Interviewer: What is the target, and where is its site?

Designer: It is a Succinivibrio protein of the Tir chaperone (CesT) family. The site is mostly helical, with adjoining loops and a little strand.

Interviewer: The target sequence is MNFSKIIKKLSTVLDVELENAGGVCGIEIDGIPVIMQDCNDLILLRSDLGVLPEKNRERILSASLEANYLYQGTGGCTLAINGDTDHLCIQRYDFNERLDSPDDIAIMIQKFVYACKIWKSMLDDTNEQTTENNITKKENSLFESGIMP

The starting antibody Fv, numbered sequentially along each chain, is VH: DVQLQESGPSLVKPSQTLSLTCSVTGDSIIKSSPSWIRKFPGNRLEYMGYVFGSKIALYNPSLKSRISITRDTSKNQYYLDLNSVTTEDTATYYCANFTLDYWGQGTLVTVSA VL: DIVLTQSPATLSVTPGNSVSLSCRASQSVYNMLHWYQQKSHESPRLLIKYSPFPASGIPSRFRGRGRGTRFRLSINSVETEDFGMYFCQQNNDDLLTFGGGTKLEIK

Folding the sequences together gives this model.
């Protein structure tokens, strides 16, 4: 099945009009921006989850790298940094030949959006904790600055 | 903040359809897709499912033949239908946000002849 | 399905003492393990969101620990308002599951 046929079936599954714009299709699903891209025998799903924090950055980056290991925390997706935007992103390839039925296409999009929503939640929580930890960390740093190397 | 409230009948007869409504305030339903959870007598919790998009839902496989979750974006409401109920469906039914941070107060539904 | 096994089923404690509750997952759930408190006639209350991190506004006597398959919830110096049910929940898989619960009761 080619990309155009996949997009047409997805349009039916989601009950929305979708356009194949030169091998790219974008949609927002349940607050998650999803971009689908034609990669010949593969479809690439990707989403930009948002800005990485300046502080407590190690926490979310370490969690992302650990979750990528054997895909243990990503549901088969890959977490990445967009170096141009400094945003946390998530992506997944799927084989076109495995997307023959509306059910298969529905499962594909459901699994991807689920992973996006989990990691968006974790990113948002980390950004909120960064504000709180920045206040506490600044106070602790002032008291302990003479001890640290 | 998000507030959720379940509503519907408290008594349903066997073989009928259980129908509940979750009303959401504080967020658009587009950005906060609530989940349905039930608690049986004996304190067992069971995740039932949620919906995103107009036709895509995740349902617990044990309920998939009987469950339907739908939404009305104009009313910020989500609907649970559970068909062909039995006394084993007697439970307190909750709606909650996607990450289960915020829960409704719950509504007890008794299935009895 | 990912099975969450909580132990003990019931834990009797005198207020002021500390306790530790266990949750074991049948397969790795990474840090995608959450803890809830539910008192009689109340809705579940989130205590720990993505182990070990406390949810917003949760008293510091509640501490989460663990990742992978073995998790604990500690309650230091149990207070009278802490009695009730405690559940673990995982969302590493899109079929969310709950543990069977631990009842914390006064000794």
């Amino acid at each position: 099945m080619n990309f155009s046929k996949i997009i047409k079936k997805l349009s039916t599954v989601l009950d929305v009009e979708l356009e194949n714009a030169g091998g790219v299709c974008g949609i927002e699903i349940d607050g998650i921006p999803v971009i689908m891209q034609d990669c010949n025998d593969l479809i690439l799903l990707r989403s930009d989850l948002g800005v990485l924090p300046e502080k407590n950055r190690e926490r979310i980056l370490s969690a992302s790298l650990e979750a990528n290991y054997l895909y243990q925390g990503t549901g088969g997706c890959t977490l990445a940094i967009n170096g141009d935007t400094d945003h946390l992103c998530i992506q997944r390839y799927d084989f076109n030949e495995r997307l023959d039925s509306p059910d298969d296409i529905a499962i594909m999009i459901q699994k991807f959006v689920y992973a996006c929503k989990i990691w968006k939640s974790m990113l948002d929580d980390t950004n909120e904790q960064t504000t709180e930890n920045n206040i506490t960390k600044k106070e602790n740093s002032l008291f302990e600055s003479g001890i640290m190397p | 903040d998000v507030q959720l409230q379940e509503s519907g009948p408290s008594l349903v007869k066997p073989s009928q359809t259980l129908s509940l409504t979750c009303s959401v305030t504080g967020d658009s339903i587009i950005k906060s897709s609530p989940s349905w959870i039930r608690k049986f007598p004996g304190n067992r919790l069971e995740y039932m499912g949620y919906v995103f998009g107009s036709k895509i839902a995740l349902y617990n496989p044990s309920l998939k033949s009987r469950i339907s979750i739908t939404r009305d974006t104009s009313k910020n409401q989500y609907y649970l239908d559970l068909n062909s109920v039995t006394t084993e469906d007697t439970a307190t039914y909750y709606c909650a946000n996607f990450t289960l941070d915020y829960w409704g107060q719950g509504t007890l539904v008794t299935v009895s002849a | 399905d990912i099975v969450l096994t909580q132990s003990p089923a019931t834990l009797s404690v005198t207020p002021g003492n500390s306790v530790s509750l266990s949750c074991r997952a049948s397969q790795s759930v990474y840090n995608m393990l959450h803890w809830y408190q539910q008192k009689s006639h109340e809705s579940p209350r989130l205590l720990i969101k993505y182990s070990p991190f406390p949810a917003s506004g949760i008293p510091s006597r509640f501490r989460g620990r663990g990742r992978g398959t073995r998790f604990r919830l500690s309650i230091n110096s149990v207070e009278t308002e802490d009695f009730g049910m405690y559940f673990c929940q995982q969302n590493n898989d899109d079929l969310l599951t709950f543990g069977g619960g631990t009842k914390l009761e006064i000794k």

How do they meet?

Designer: The heavy chain covers target Leu14, Asp30 and Gln110, the light chain reaches target Glu66 and Met122, and both touch target Tyr114 and Ile118. All structures and binding effects here are computed estimates, untested by experiment.

Interviewer: What does light Tyr30His do?

Designer: It is predicted to be very harmful. In CDR-L1, the tyrosine lies against target Ala63, Glu66, Ala67, Gly73 and Trp119, hydrogen-bonding to the Ala63 backbone. Histidine yields no reliable placement of the antibody; it may be too polar for this patch.

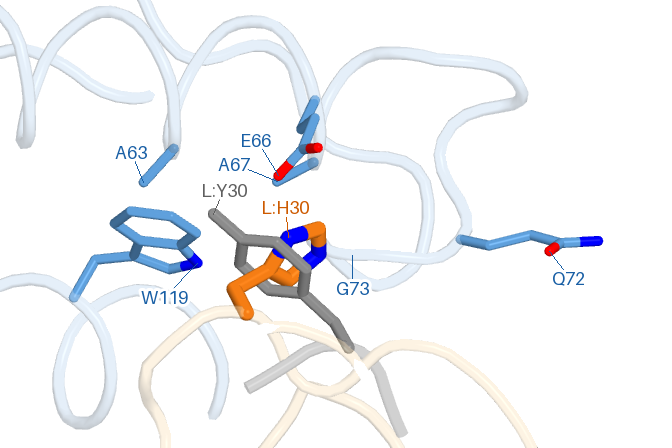
Light Tyr30His near target Ala63, Glu66 and Trp119, with the old side chain gray, the new one orange and target residues blue. The close-ups each come from a single predicted structure, whose polar contacts are dashed; the text follows the consensus of the predictions, so the two can differ.

Interviewer: What about heavy Phe98Asn/Thr99His with light Asp94Trp?

Designer: That scores far below the start. Originally, heavy Phe98 in CDR-H3 rests against target Tyr114, Lys117 and Ile118, heavy Thr99 grazes target Ser121, and light Asp94 forms a salt bridge with target Lys111. The new complex is too uncertain to interpret, so no single mutation takes the blame.

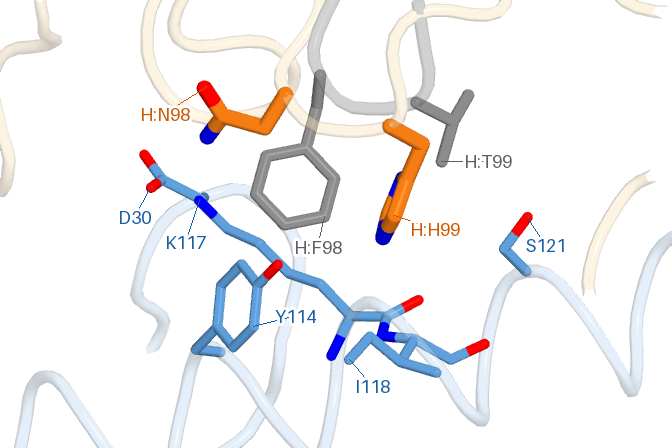
Heavy Phe98Asn/Thr99His near target Tyr114, Lys117, Ile118 and Ser121.

Interviewer: And heavy Ile30Thr/Ala57Ser/Leu58Met?

Designer: This design is more likely to bind, by the model, and becomes the best design so far. Thr30 skims target Asp30 as isoleucine does. In CDR-H2, Met58 keeps leucine's contact with target Gln110, which Ser57 now brushes. The antibody shifts, bringing heavy Tyr50 against target Tyr114 and letting the heavy Gly53 backbone hydrogen-bond to target Asp30. That repositioning may explain the gain.

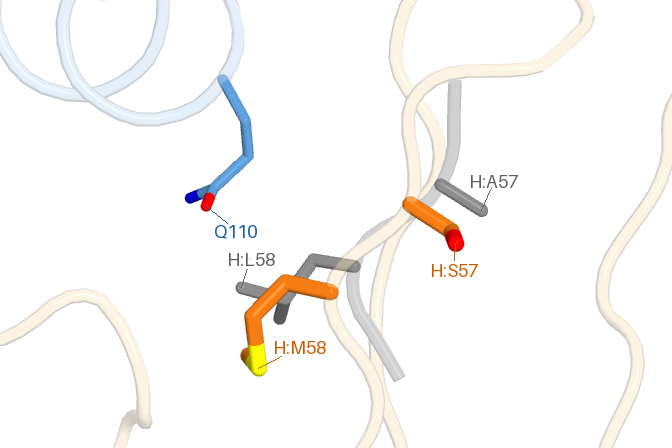
Heavy Ala57Ser/Leu58Met beside target Gln110.

Interviewer: How does light Tyr30Phe fare on that background?

Designer: It is predicted to be helpful and is carried forward. In the shifted complex, tyrosine contacts target Glu66, Gln72 and Gly73 without its earlier hydrogen bond. Phenylalanine also reaches target Ala63, Ala67 and Trp119, suggesting that a ring without the hydroxyl settles better into this largely nonpolar patch.

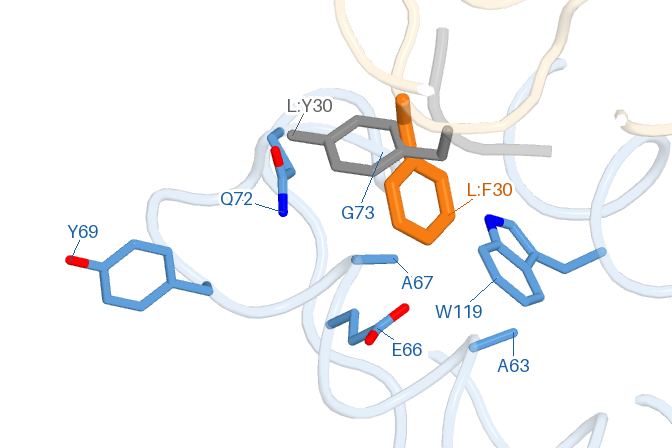
Light Tyr30Phe among target Ala63, Glu66, Ala67, Gln72 and Trp119.

Interviewer: What comes of heavy Val51Leu/Gly53Glu with light Tyr50Lys/Asp94Asn?

Designer: The set is predicted to be harmless, with no gain, and is not kept. Heavy Leu51 loses a faint touch on target Asp30, while heavy Glu53 hydrogen-bonds to that residue but brings a like charge close. Light Lys50 gains a salt bridge to target Asp125, and light Asn94 gives up the one to target Lys111. These changes may cancel.

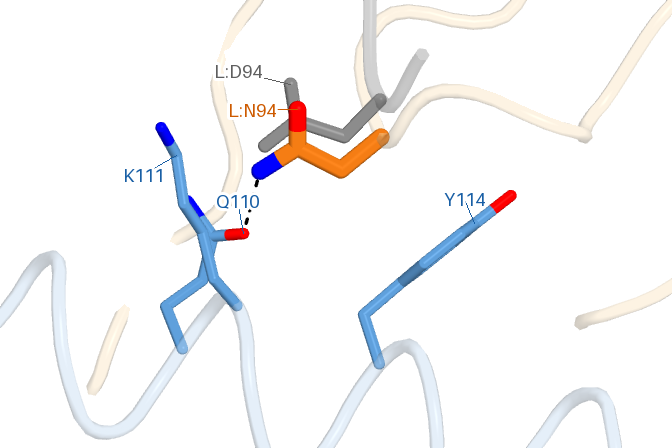
Light Asp94Asn near target Gln110, Lys111 and Tyr114.

Interviewer: Where does heavy Thr30Arg/Tyr50Phe/Phe52Tyr land?

Designer: It scores far below the best design so far. Arg30 loses threonine's contact with target Asp30, and Phe50 cannot make tyrosine's hydrogen bond to target Gln110. Residue 52 leaves target Val113, Tyr114 and Lys117 for Ile29 and Asp30. Losing that helix contact could be costly, though the mutations are not separated.

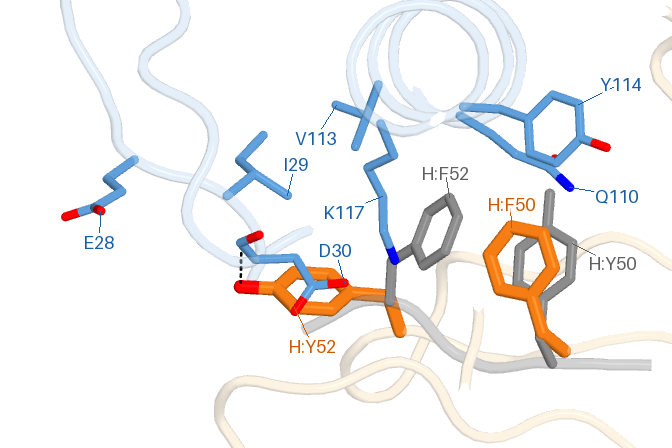
Heavy Tyr50Phe/Phe52Tyr near target Ile29, Asp30, Gln110 and Tyr114.

Interviewer: And heavy Ser32Asp alone?

Designer: It scores about level and is left behind. This CDR-H1 serine has no lasting target contact, and aspartate only grazes target Asp30. The antibody shifts and heavy Ser33 hydrogen-bonds to that residue, without evident benefit.

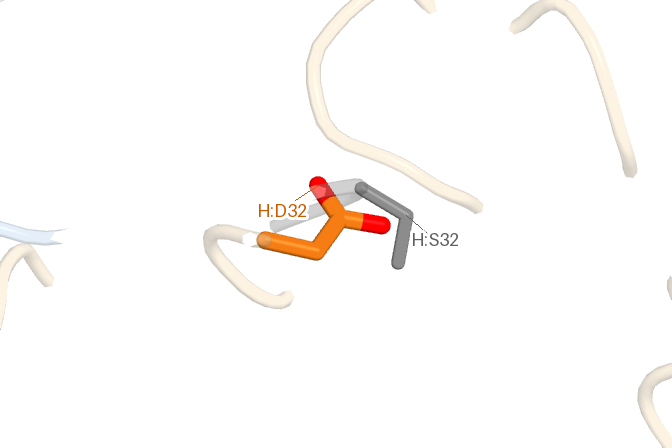
Heavy Ser32Asp, with no target residue close enough to draw.

Interviewer: What happens with heavy Gly53Phe and light Asn31Arg/Asp93Asn/Asp94Glu?

Designer: The design scores above the best design so far and replaces it. Heavy Phe53 trades glycine's backbone hydrogen bond for hydrophobic contact with target Leu14, Val16 and Ile29. Light Arg31 forms a salt bridge with target Glu66, whereas asparagine just brushes target Met122. In CDR-L3, Asn93 meets target Gly75 and Ala115, while Glu94 takes over the backbone hydrogen bond to target Tyr114 from position 93, giving up its links to target Gln110 and Lys111. The added nonpolar contact and new charge pair are plausible contributors, but neither is isolated.

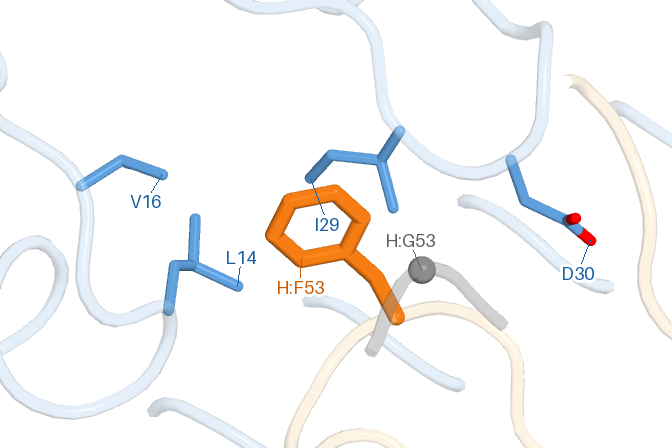
Heavy Gly53Phe beside target Leu14, Val16, Ile29 and Asp30.

Interviewer: How about heavy Tyr102Lys?

Designer: It is predicted to be harmless but is not adopted. Neither side chain at this CDR-H3 position holds a target contact. Light Lys49 loses a hydrogen bond to target Ser121, apparently at little cost.

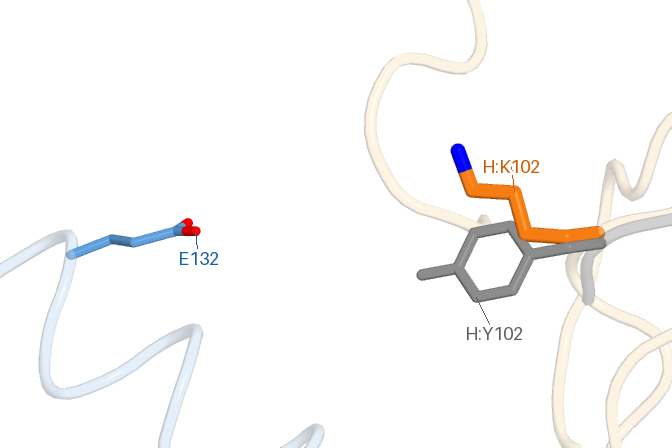
Heavy Tyr102Lys with target Glu132.

Interviewer: What does heavy Phe53Val/Ile56Leu/Phe98Asn do?

Designer: It makes the design much less likely to bind, by the model. Leu56 keeps isoleucine's contacts with target Leu14, Ala106, Ile109 and Gln110. Val53, however, only skims the patch phenylalanine covers, and Asn98 retains target Lys117 but loses Tyr114 and Ile118. Removing these rings probably leaves nonpolar surface poorly covered, though their shares are unknown.

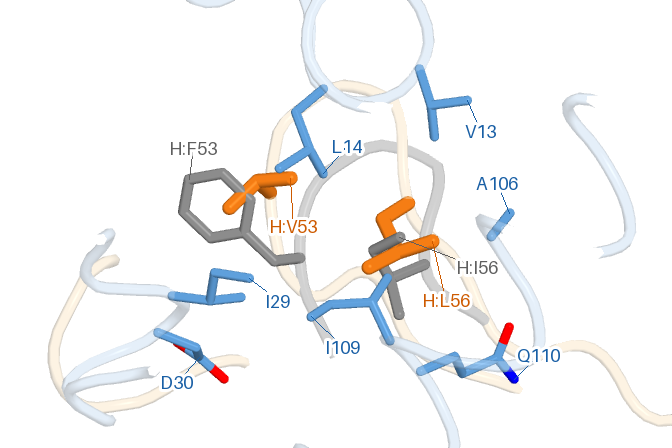
Heavy Phe53Val/Ile56Leu near target Leu14, Ile29, Ile109 and Gln110.

Interviewer: And heavy Tyr102Phe with light Phe30Val/Ser56Tyr?

Designer: That scores about even, so the best design so far stands. Heavy residue 102 stays clear of the target. Light Val30 keeps target Glu66, Ala67 and Gln72 but loses Ala63, Gly73 and Trp119. Light Tyr56 in CDR-L2 turns a faint touch on target Glu132 into fuller contact, and light Arg31 reaches target Ser62 and Ala63, perhaps compensating.

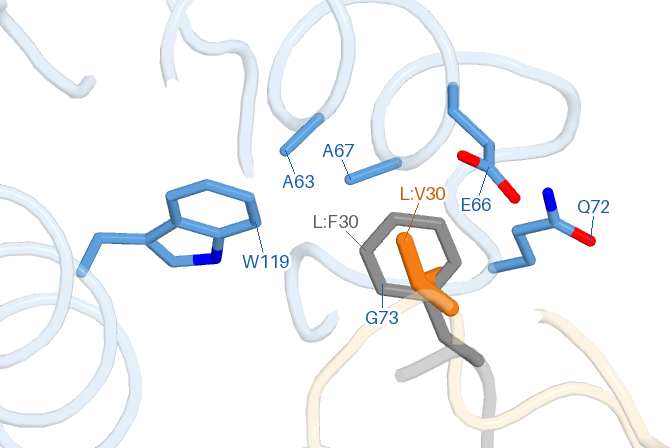
Light Phe30Val near target Ala63, Glu66, Ala67 and Trp119.

Interviewer: What of heavy Tyr102Gly with light Phe30Thr/Tyr50Phe?

Designer: Together they are predicted to be strongly harmful. Of phenylalanine's partners, light Thr30 keeps only target Gln72. Light Phe50 stays against target Ser121 and Met122 but loses the hydrogen bonds to Ser121 and the Ile118 backbone. Heavy Gly102 makes no contact, though it could loosen its loop. Threonine resembles valine in size, so its polarity may matter, but the accompanying mutations differ.

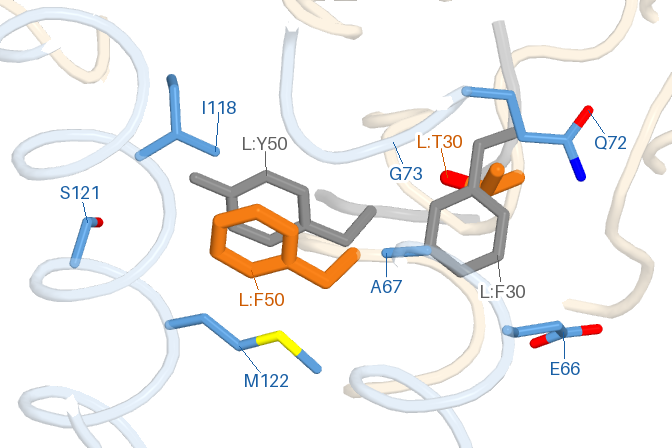
Light Phe30Thr/Tyr50Phe near target Gln72, Ile118, Ser121 and Met122.

Interviewer: How does heavy Lys31Arg/Phe52Leu/Ser54Pro compare?

Designer: It is about as likely to bind, by the model, and is not retained. Arg31 brushes the target around Asp30, where lysine has no stable contact, and Pro54 touches target Leu14 more lightly than serine. Leu52 loses target Tyr114 but keeps Asp30, Gln110, Val113 and Lys117, suggesting that a nonaromatic hydrophobic side chain can serve here.

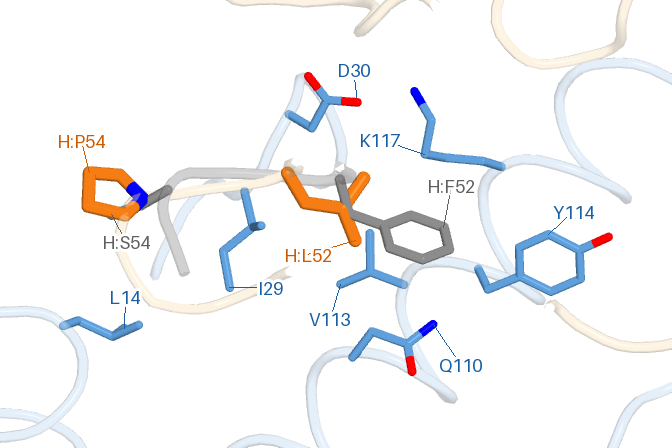
Heavy Phe52Leu/Ser54Pro near target Leu14, Asp30, Val113 and Lys117.

Interviewer: And light Asn92Ile?

Designer: It is predicted to be neutral and is not kept. Asparagine hydrogen-bonds to the backbone of target Gln72, while isoleucine merely skims target Gln72, Gly73 and Tyr114. That bond appears dispensable.

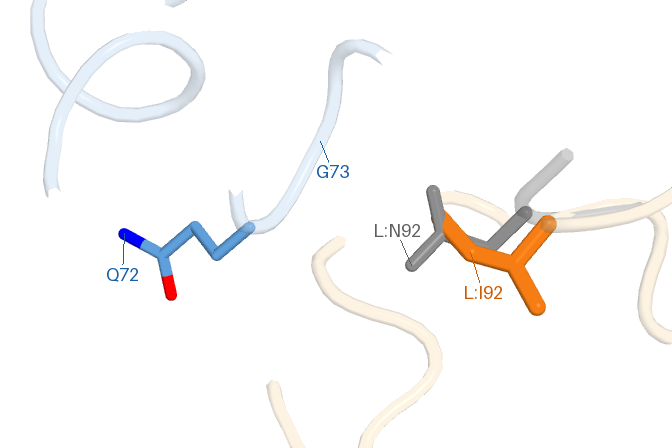
Light Asn92Ile beside target Gln72 and Gly73.

Interviewer: Which design is best overall?

Designer: The one carrying heavy Ile30Thr/Gly53Phe/Ala57Ser/Leu58Met and light Tyr30Phe/Asn31Arg/Asp93Asn/Asp94Glu. It scores far above the start, with a confidently modeled interface.

Its sequence is VH: DVQLQESGPSLVKPSQTLSLTCSVTGDSITKSSPSWIRKFPGNRLEYMGYVFFSKISMYNPSLKSRISITRDTSKNQYYLDLNSVTTEDTATYYCANFTLDYWGQGTLVTVSA VL: DIVLTQSPATLSVTPGNSVSLSCRASQSVFRMLHWYQQKSHESPRLLIKYSPFPASGIPSRFRGRGRGTRFRLSINSVETEDFGMYFCQQNNNELLTFGGGTKLEIK

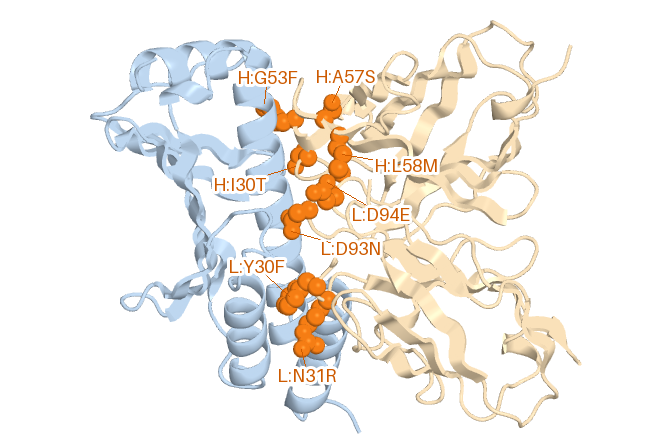
The whole final complex, with the target pale blue, the binder pale orange and side chains that differ from the start as orange spheres.

Interviewer: So what does this target want from a binder?

Designer: The predictions favor nonpolar coverage of several patches. The clearest single gain is phenylalanine at light 30, against target Ala63, Ala67 and Trp119. They also favor, on evidence from combined mutations, phenylalanine at heavy 53 over target Leu14, Val16 and Ile29, phenylalanine at heavy 98 against target Tyr114 and Ile118, and phenylalanine or leucine at heavy 52 by target Val113.

Polar contacts complete the modeled interface: light Arg31 and Arg67 pair with target Glu66, light Lys49 with target Asp125, and heavy and light Tyr50 hydrogen-bond to target Asp30 and Ser121, respectively.

The predictions argue against histidine at light 30. More tentatively, they disfavor threonine there, asparagine at heavy 98, valine at heavy 53, tyrosine at heavy 52 and phenylalanine in place of either Tyr50, all seen only in combinations.